Interviewer: Holding a small protein surface that mixes charged side chains with greasy ones means paying for the water stripped from each charge. Our target is an ArsR family transcriptional regulator from a Candidatus Bathyarchaeota archaeon.

The target sequence: MEIEEVFSSKPRMKILRLVARLGALNVSDIARRIKLNYSTTNQHLKLLEAEGILQQRVYGRIRIYRFNDGAPKAIAVKNLIETWEQNK

The starting nanobody, numbered sequentially along its chain: QVQLVESGGGLVQPGGSLRLSCAASGFTISNYEMSWVRQAPGEGFEWVSSITKRGTTFDGDSAKGRFTTSRDDAKNTLYLQMSNLQPEDTGVYYCATLREKYNKWYIASWGQGTQVTVSS

A model of the two together, with the target as the first chain:
Amino acid sequence: MEIEEVFSSKPRMKILRLVARLGALNVSDIARRIKLNYSTTNQHLKLLEAEGILQQRVYGRIRIYRFNDGAPKAIAVKNLIETWEQNK
Amino acid sequence: QVQLVESGGGLVQPGGSLRLSCAASGFTISNYEMSWVRQAPGEGFEWVSSITKRGTTFDGDSAKGRFTTSRDDAKNTLYLQMSNLQPEDTGVYYCATLREKYNKWYIASWGQGTQVTVSS
């Protein structure tokens, strides 16, 4: 998926900013904080996982999303967001 | 035979500290992401924290600023340093390994747990 397609969605950018700030969150908490329904939020998270930016961990019924610390692309995206947020 | 044995729980007063240990046998933790989960009486599991094989930590809301997860791969042991404990931290604490199945990561093994009780 092209970079502009990934980053052209305001909801996806809100998710990335939230996860960069808070580290790791469950899907319901992400949905609540970005004010979208669970299903739409989950679709964005699955896309970000498929791109290797976020990764999912499952603890019973709870699904946690966080940046993929093993992927240079994910590290670069996180660093971009952190630097941007610190210099707004 | 894969085995995880948690220890270090006990009774503490509010504001107190505990260090939990999880000794692994039958496998080397160096190849695995390790996690702490807990269960309060009458409640479901809560994810507490995780540490990747690279040493990156991820903390749940309950752990942020109070708990530190670490690993000693040479001793095949996972640790949870807990500080400023409060009554809502009471529960059984489990360590767990994660395994990938169909490109998703699930709890593969966990131990018997160690009881942490925080009361005045």

Designer: Every structure and outcome here comes from prediction, and no binding has been measured. The starting nanobody has no reliable pose. It is our first template, meaning the best design so far, which each step mutates and is compared with.

Interviewer: Is predicted binding lower or higher after S35F in CDR1 and K104Y in CDR3?

Designer: Lower. Both add aromatic bulk, but neither design docks convincingly, so contacts can't explain the drop.

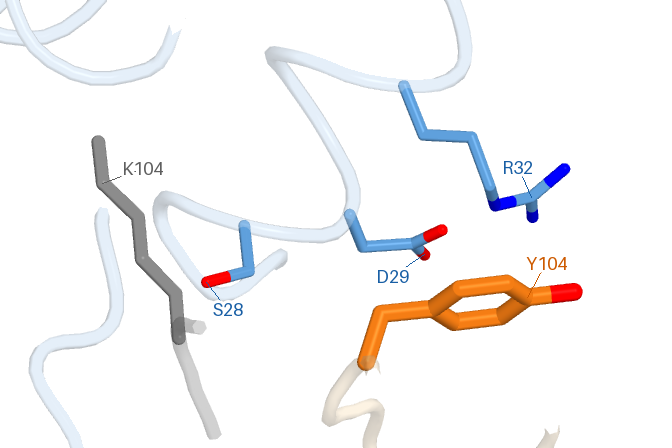
K104Y near target D29 and R32, with the old binder laid onto the new pose; the old side chain is gray, the new orange and the target blue. Only one of the repeated predictions is pictured each time, with dashes for its possible hydrogen bonds; the text counts only contacts that most of the models share.

Interviewer: Do E33V in CDR1 and F58L in CDR2 strengthen or weaken the modelled complex?

Designer: They weaken it. The binder gives up a charge and a ring, and its placement remains uncertain.

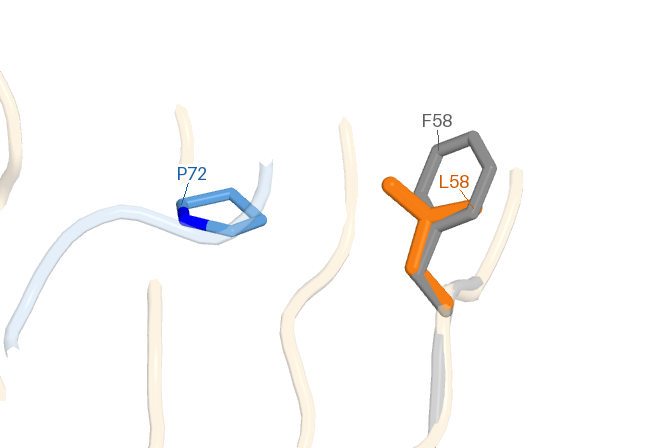
F58L near target P72, with the old binder laid onto the new pose.

Interviewer: Assess whether R54T with F58L, both in CDR2, damages predicted binding.

Designer: It does, again without a trustworthy pose. F58L is common to both pairs, but its partners could be responsible.

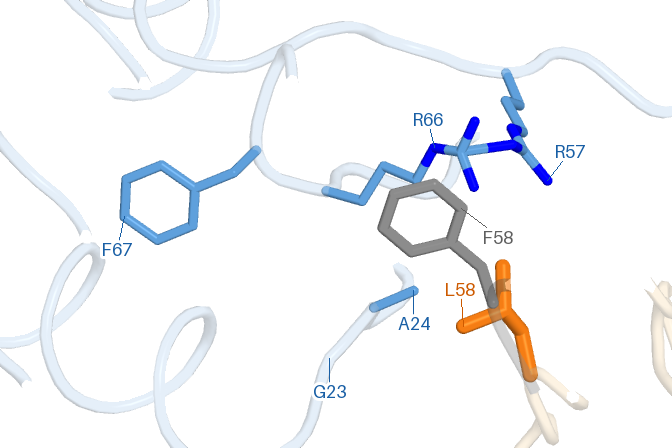
F58L with target G23, A24 and R66.

Interviewer: Would F58Y with I107V, in CDR3, set this binder back?

Designer: No, it is a large predicted advance, and both enter the template. A definite pose emerges. Binder Y58 rests on target G23, A24 and R66 and hydrogen-bonds to target D69, which phenylalanine's side chain cannot do. Binder V107 pairs backbones with target V58 and lies against target Y59. Valine suits such strand pairing, though either mutation could be driving the gain.

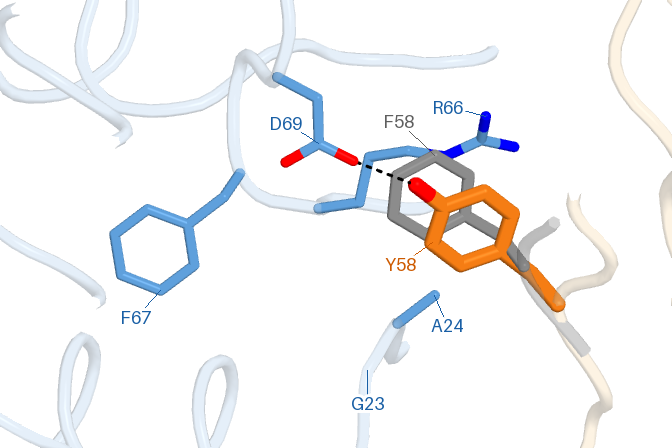
F58Y with target G23, A24, R66 and D69.

Interviewer: Is computed binding lower or higher after S35I and Y58R?

Designer: Much lower, and the pose dissolves. Binder S35 hydrogen-bonds to target Y59, which isoleucine can't reproduce. Arginine at 58 would replace a packed ring with a positive charge beside target R66. Either could hurt.

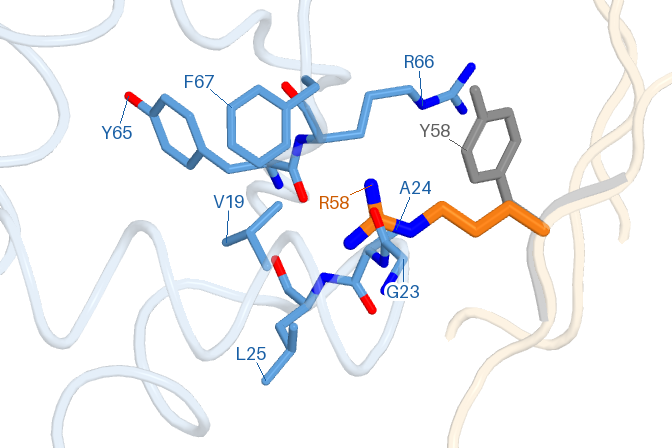
Y58R laid onto the earlier pose, with target G23, A24 and R66.

Interviewer: Do Y58H and L98E, in CDR3, strengthen or weaken the predicted complex?

Designer: They weaken it greatly, leaving no dependable pose. Histidine may fall short of target D69. Binder L98 packs against target R57 and Y59, where glutamate might bury a charge.

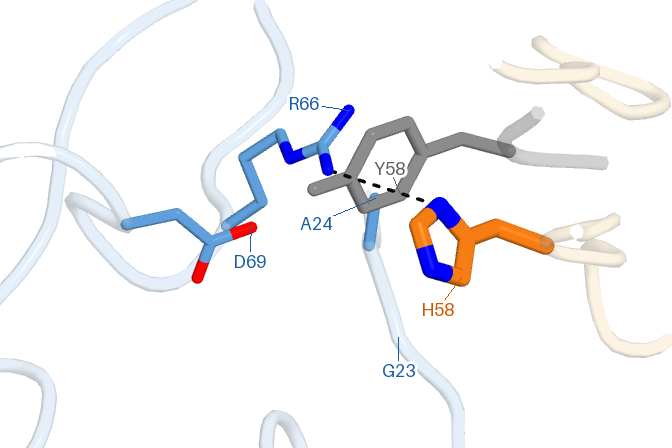
Y58H with target G23, A24, R66 and D69.

Interviewer: Assess whether Y106G, in CDR3, damages modelled binding.

Designer: It does. Tyrosine leans on target V58, while glycine hardly reaches it. Binder W105 also loses its backbone hydrogen bond to target Q56, and a new bond from binder K64 to the backbone of target L22 doesn't compensate. The ring probably helps steady the paired strand.

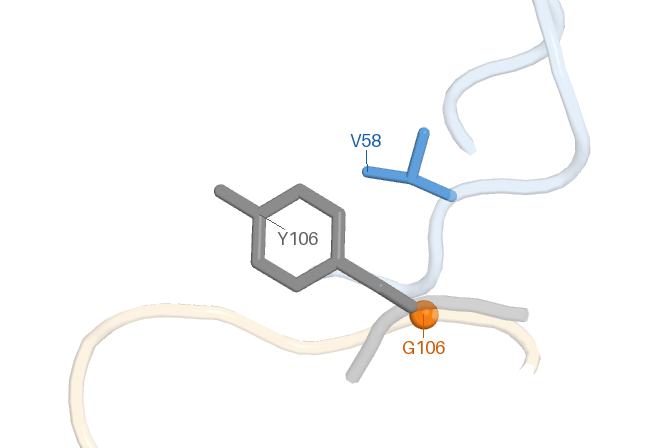
Y106G with target V58.

Interviewer: Would S50N, in CDR2, with L98F be a step backward?

Designer: Yes, predicted binding falls steeply and the docking becomes unreliable. Binder S50 hydrogen-bonds to target Y59, and binder L98 touches that same ring. Enlarging both may crowd it.

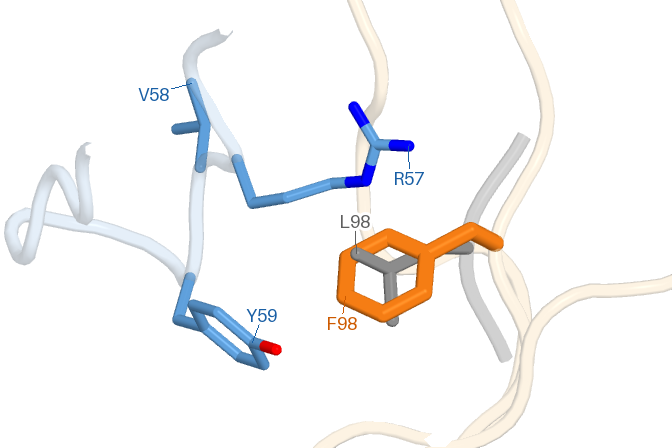
L98F with target R57, V58 and Y59.

Interviewer: Is expected binding lower or higher after K104R and A108S in CDR3?

Designer: Higher, and the template takes both. Lysine only grazes target E49 and Q56. Arginine forms a salt bridge with the first, and packs and hydrogen-bonds with the second, plausibly thanks to its broad guanidinium group. Binder 108 has no lasting contact before or after, so arginine is the likelier cause, though it isn't isolated.

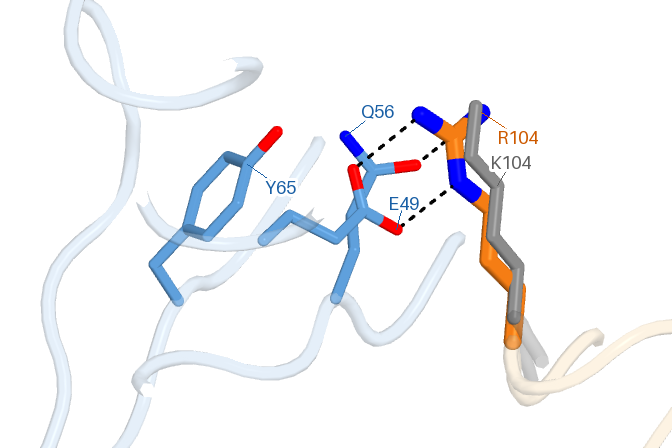
K104R with target E49 and Q56.

Interviewer: Do E33W and V107L strengthen or weaken the computed complex?

Designer: They weaken it severely, and no clear pose survives. Tryptophan forfeits binder E33's salt bridges to target R57 and R66. Leucine retains the backbone groups at 107 but may fit poorly against target Y59.

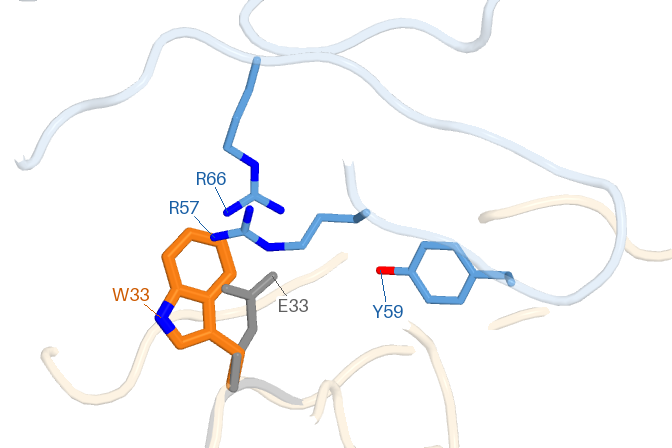
E33W laid onto the earlier pose, with target R57, Y59 and R66.

Interviewer: Assess whether S35Y with R104N damages predicted binding.

Designer: It does, badly, unsettling the pose. Neutral asparagine cannot form the salt bridge to target E49, and tyrosine puts a large ring where serine nestles against target Y59.

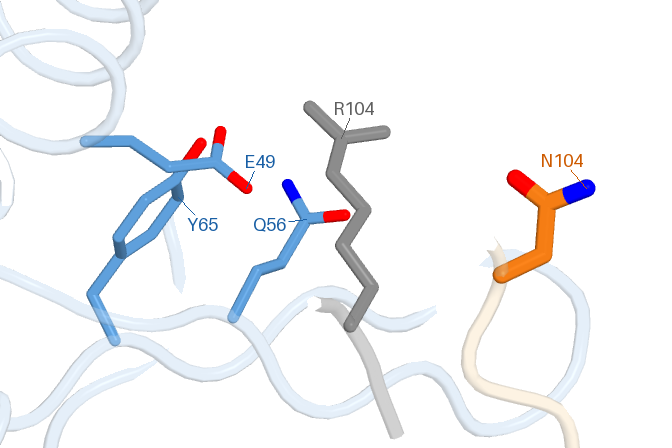
R104N laid onto the earlier pose, with target E49 and Q56.

Interviewer: Would R104T with W105Q be a setback?

Designer: Yes, a large one in the prediction, with no convincing pose. Threonine drops the same salt bridge. Binder W105 packs on target Q55 and R57 and pairs backbones with target Q56 and V58. Glutamine could still pair, but lacks the flat ring.

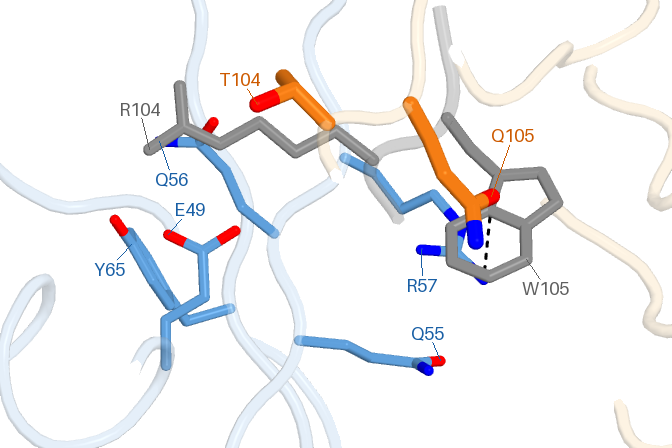
R104T and W105Q with target E49, Q55, Q56 and R57.

Interviewer: Is modelled binding lower or higher after S50H and R104N?

Designer: Far lower, with the placement in doubt. The bridge to target E49 goes again, and histidine may be too bulky to copy serine's bond to target Y59.

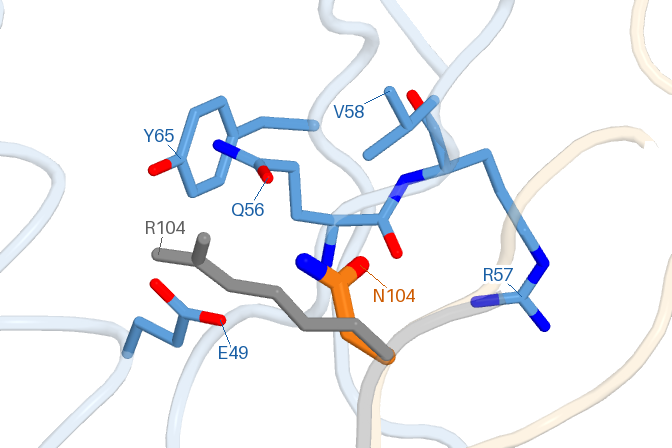
R104N laid onto the earlier pose, with target E49, Q56 and V58.

Interviewer: Do S50R and V107A strengthen or weaken the predicted complex?

Designer: They weaken it sharply, and the pose is lost. Arginine is very long for serine's spot, while alanine offers less surface to target Y59 and favors strands less than valine does. I can't divide the blame.

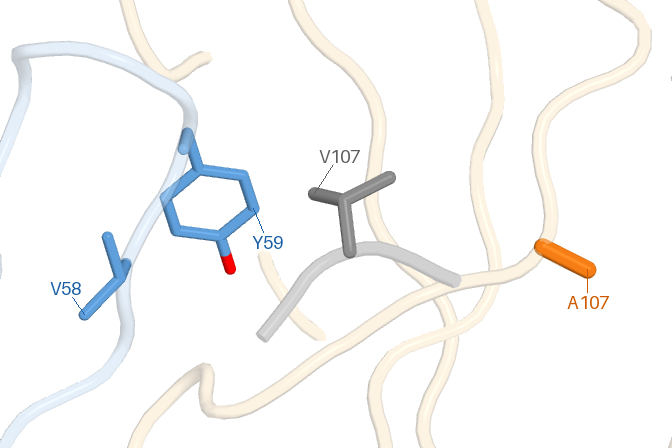
V107A laid onto the earlier pose, with target V58 and Y59.

Interviewer: Assess whether T57V, in CDR2, damages computed binding.

Designer: It doesn't; predicted binding is about the same. A methyl replaces a hydroxyl, and neither residue makes steady contact with the target. The template keeps threonine.

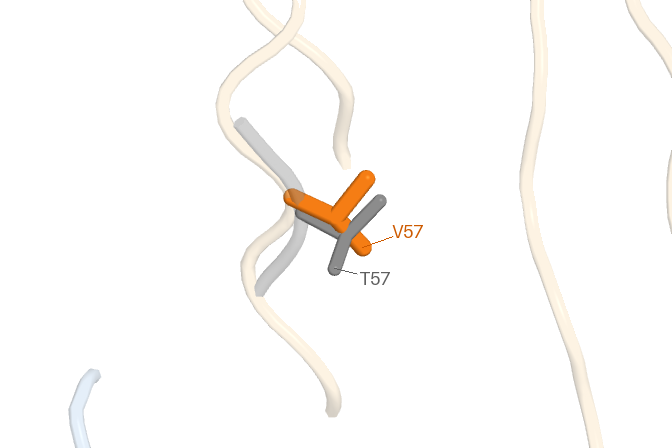
T57V, with no target residue close enough to draw.

Interviewer: Would W105F be a step backward?

Designer: No, the model has it moving forward, and it joins the template. Phenylalanine preserves the packing on target Q55 and R57 and both backbone bonds. Binder E100 and the backbone of binder N103 gain hydrogen bonds to target Q55, although binder E33 stops packing on target R57. The smaller ring may let the loop settle closer.

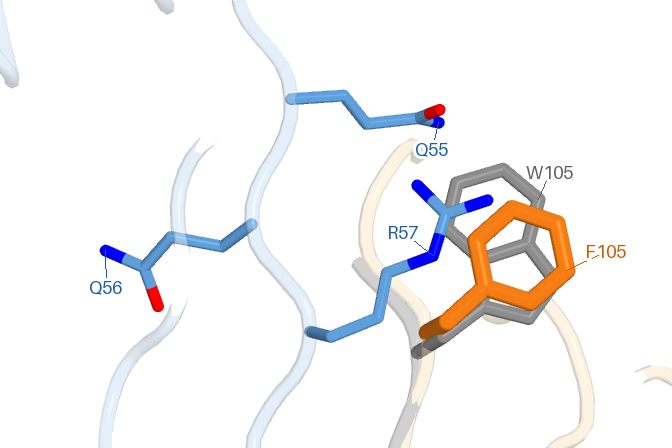
W105F with target Q55, Q56 and R57.

Interviewer: Is predicted binding lower or higher after Y106D?

Designer: Lower. Aspartate, like glycine, scarcely meets target V58. Binder R104 now packs there and loses its salt bridge to target E49, while binder N103 loses its bond to target Q55. This again suggests the tyrosine supports its neighbors.

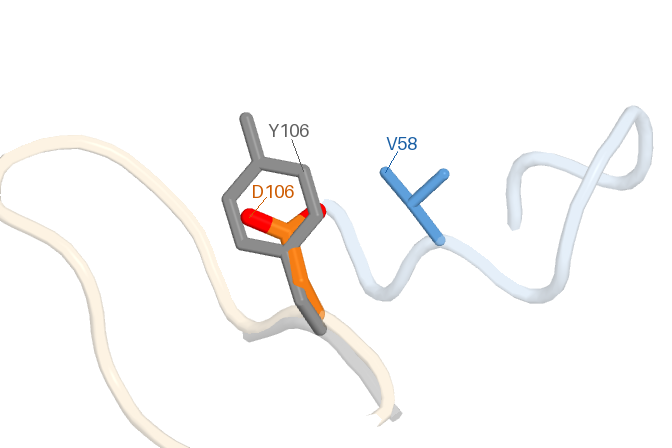
Y106D with target V58.

Interviewer: Does R104W strengthen or weaken the modelled complex?

Designer: It weakens it drastically, leaving no credible pose. Arginine packs on target E49 and Q56 and salt-bridges the former, despite the like charge of target R63 nearby. Tryptophan offers surface but no charge, so that ion pair probably matters.

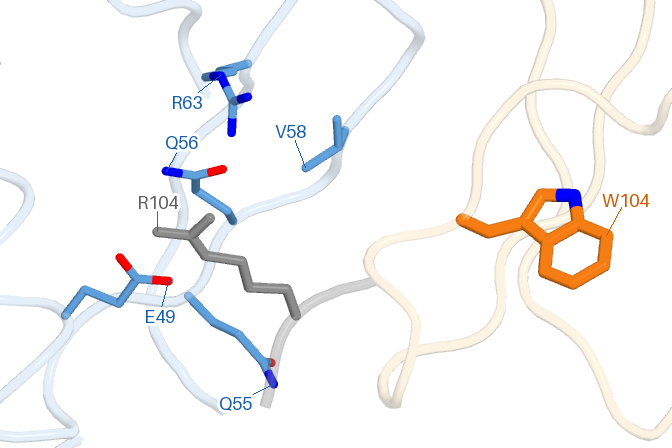
R104W laid onto the earlier pose, with target E49, Q56 and R63.

Interviewer: Which design comes out best overall?

Designer: The one carrying F58Y, K104R, W105F, I107V and A108S. It has a confident modelled interface and is predicted to bind far better than the start.

Its sequence: QVQLVESGGGLVQPGGSLRLSCAASGFTISNYEMSWVRQAPGEGFEWVSSITKRGTTYDGDSAKGRFTTSRDDAKNTLYLQMSNLQPEDTGVYYCATLREKYNRFYVSSWGQGTQVTVSS

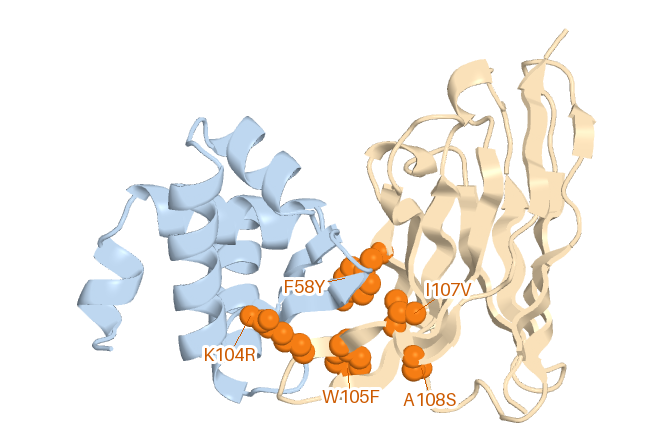
The final complex, with the target pale blue, the binder pale orange and side chains changed from the start as orange spheres.

Interviewer: What does this target want from a binder?

Designer: The predictions favor a CDR3 that pairs backbones with target Q56 and V58. Along it they favor arginine at binder 104 for target E49, phenylalanine over tryptophan at 105, tyrosine at 106 against target V58, and valine at 107.

They also favor a snug pocket for target Y59, with hydrogen bonds from binder S35 and S50 and packing from binder L98, V107 and framework V37, W47 and W110. Binder Y58 covers target G23, A24 and R66, though its bond to target D69 is absent from the final model. Acidic residues meet the target's arginines: binder E33 bridges target R57 and R66, and binder D61 bridges target R33.

The clearest things to avoid are losing the charge at binder 104 and trading the ring at 106 for glycine or aspartate. Enlarging the pocket serines or replacing binder E33, Y58, L98 or V107 also looks risky, but that evidence comes only from paired mutations.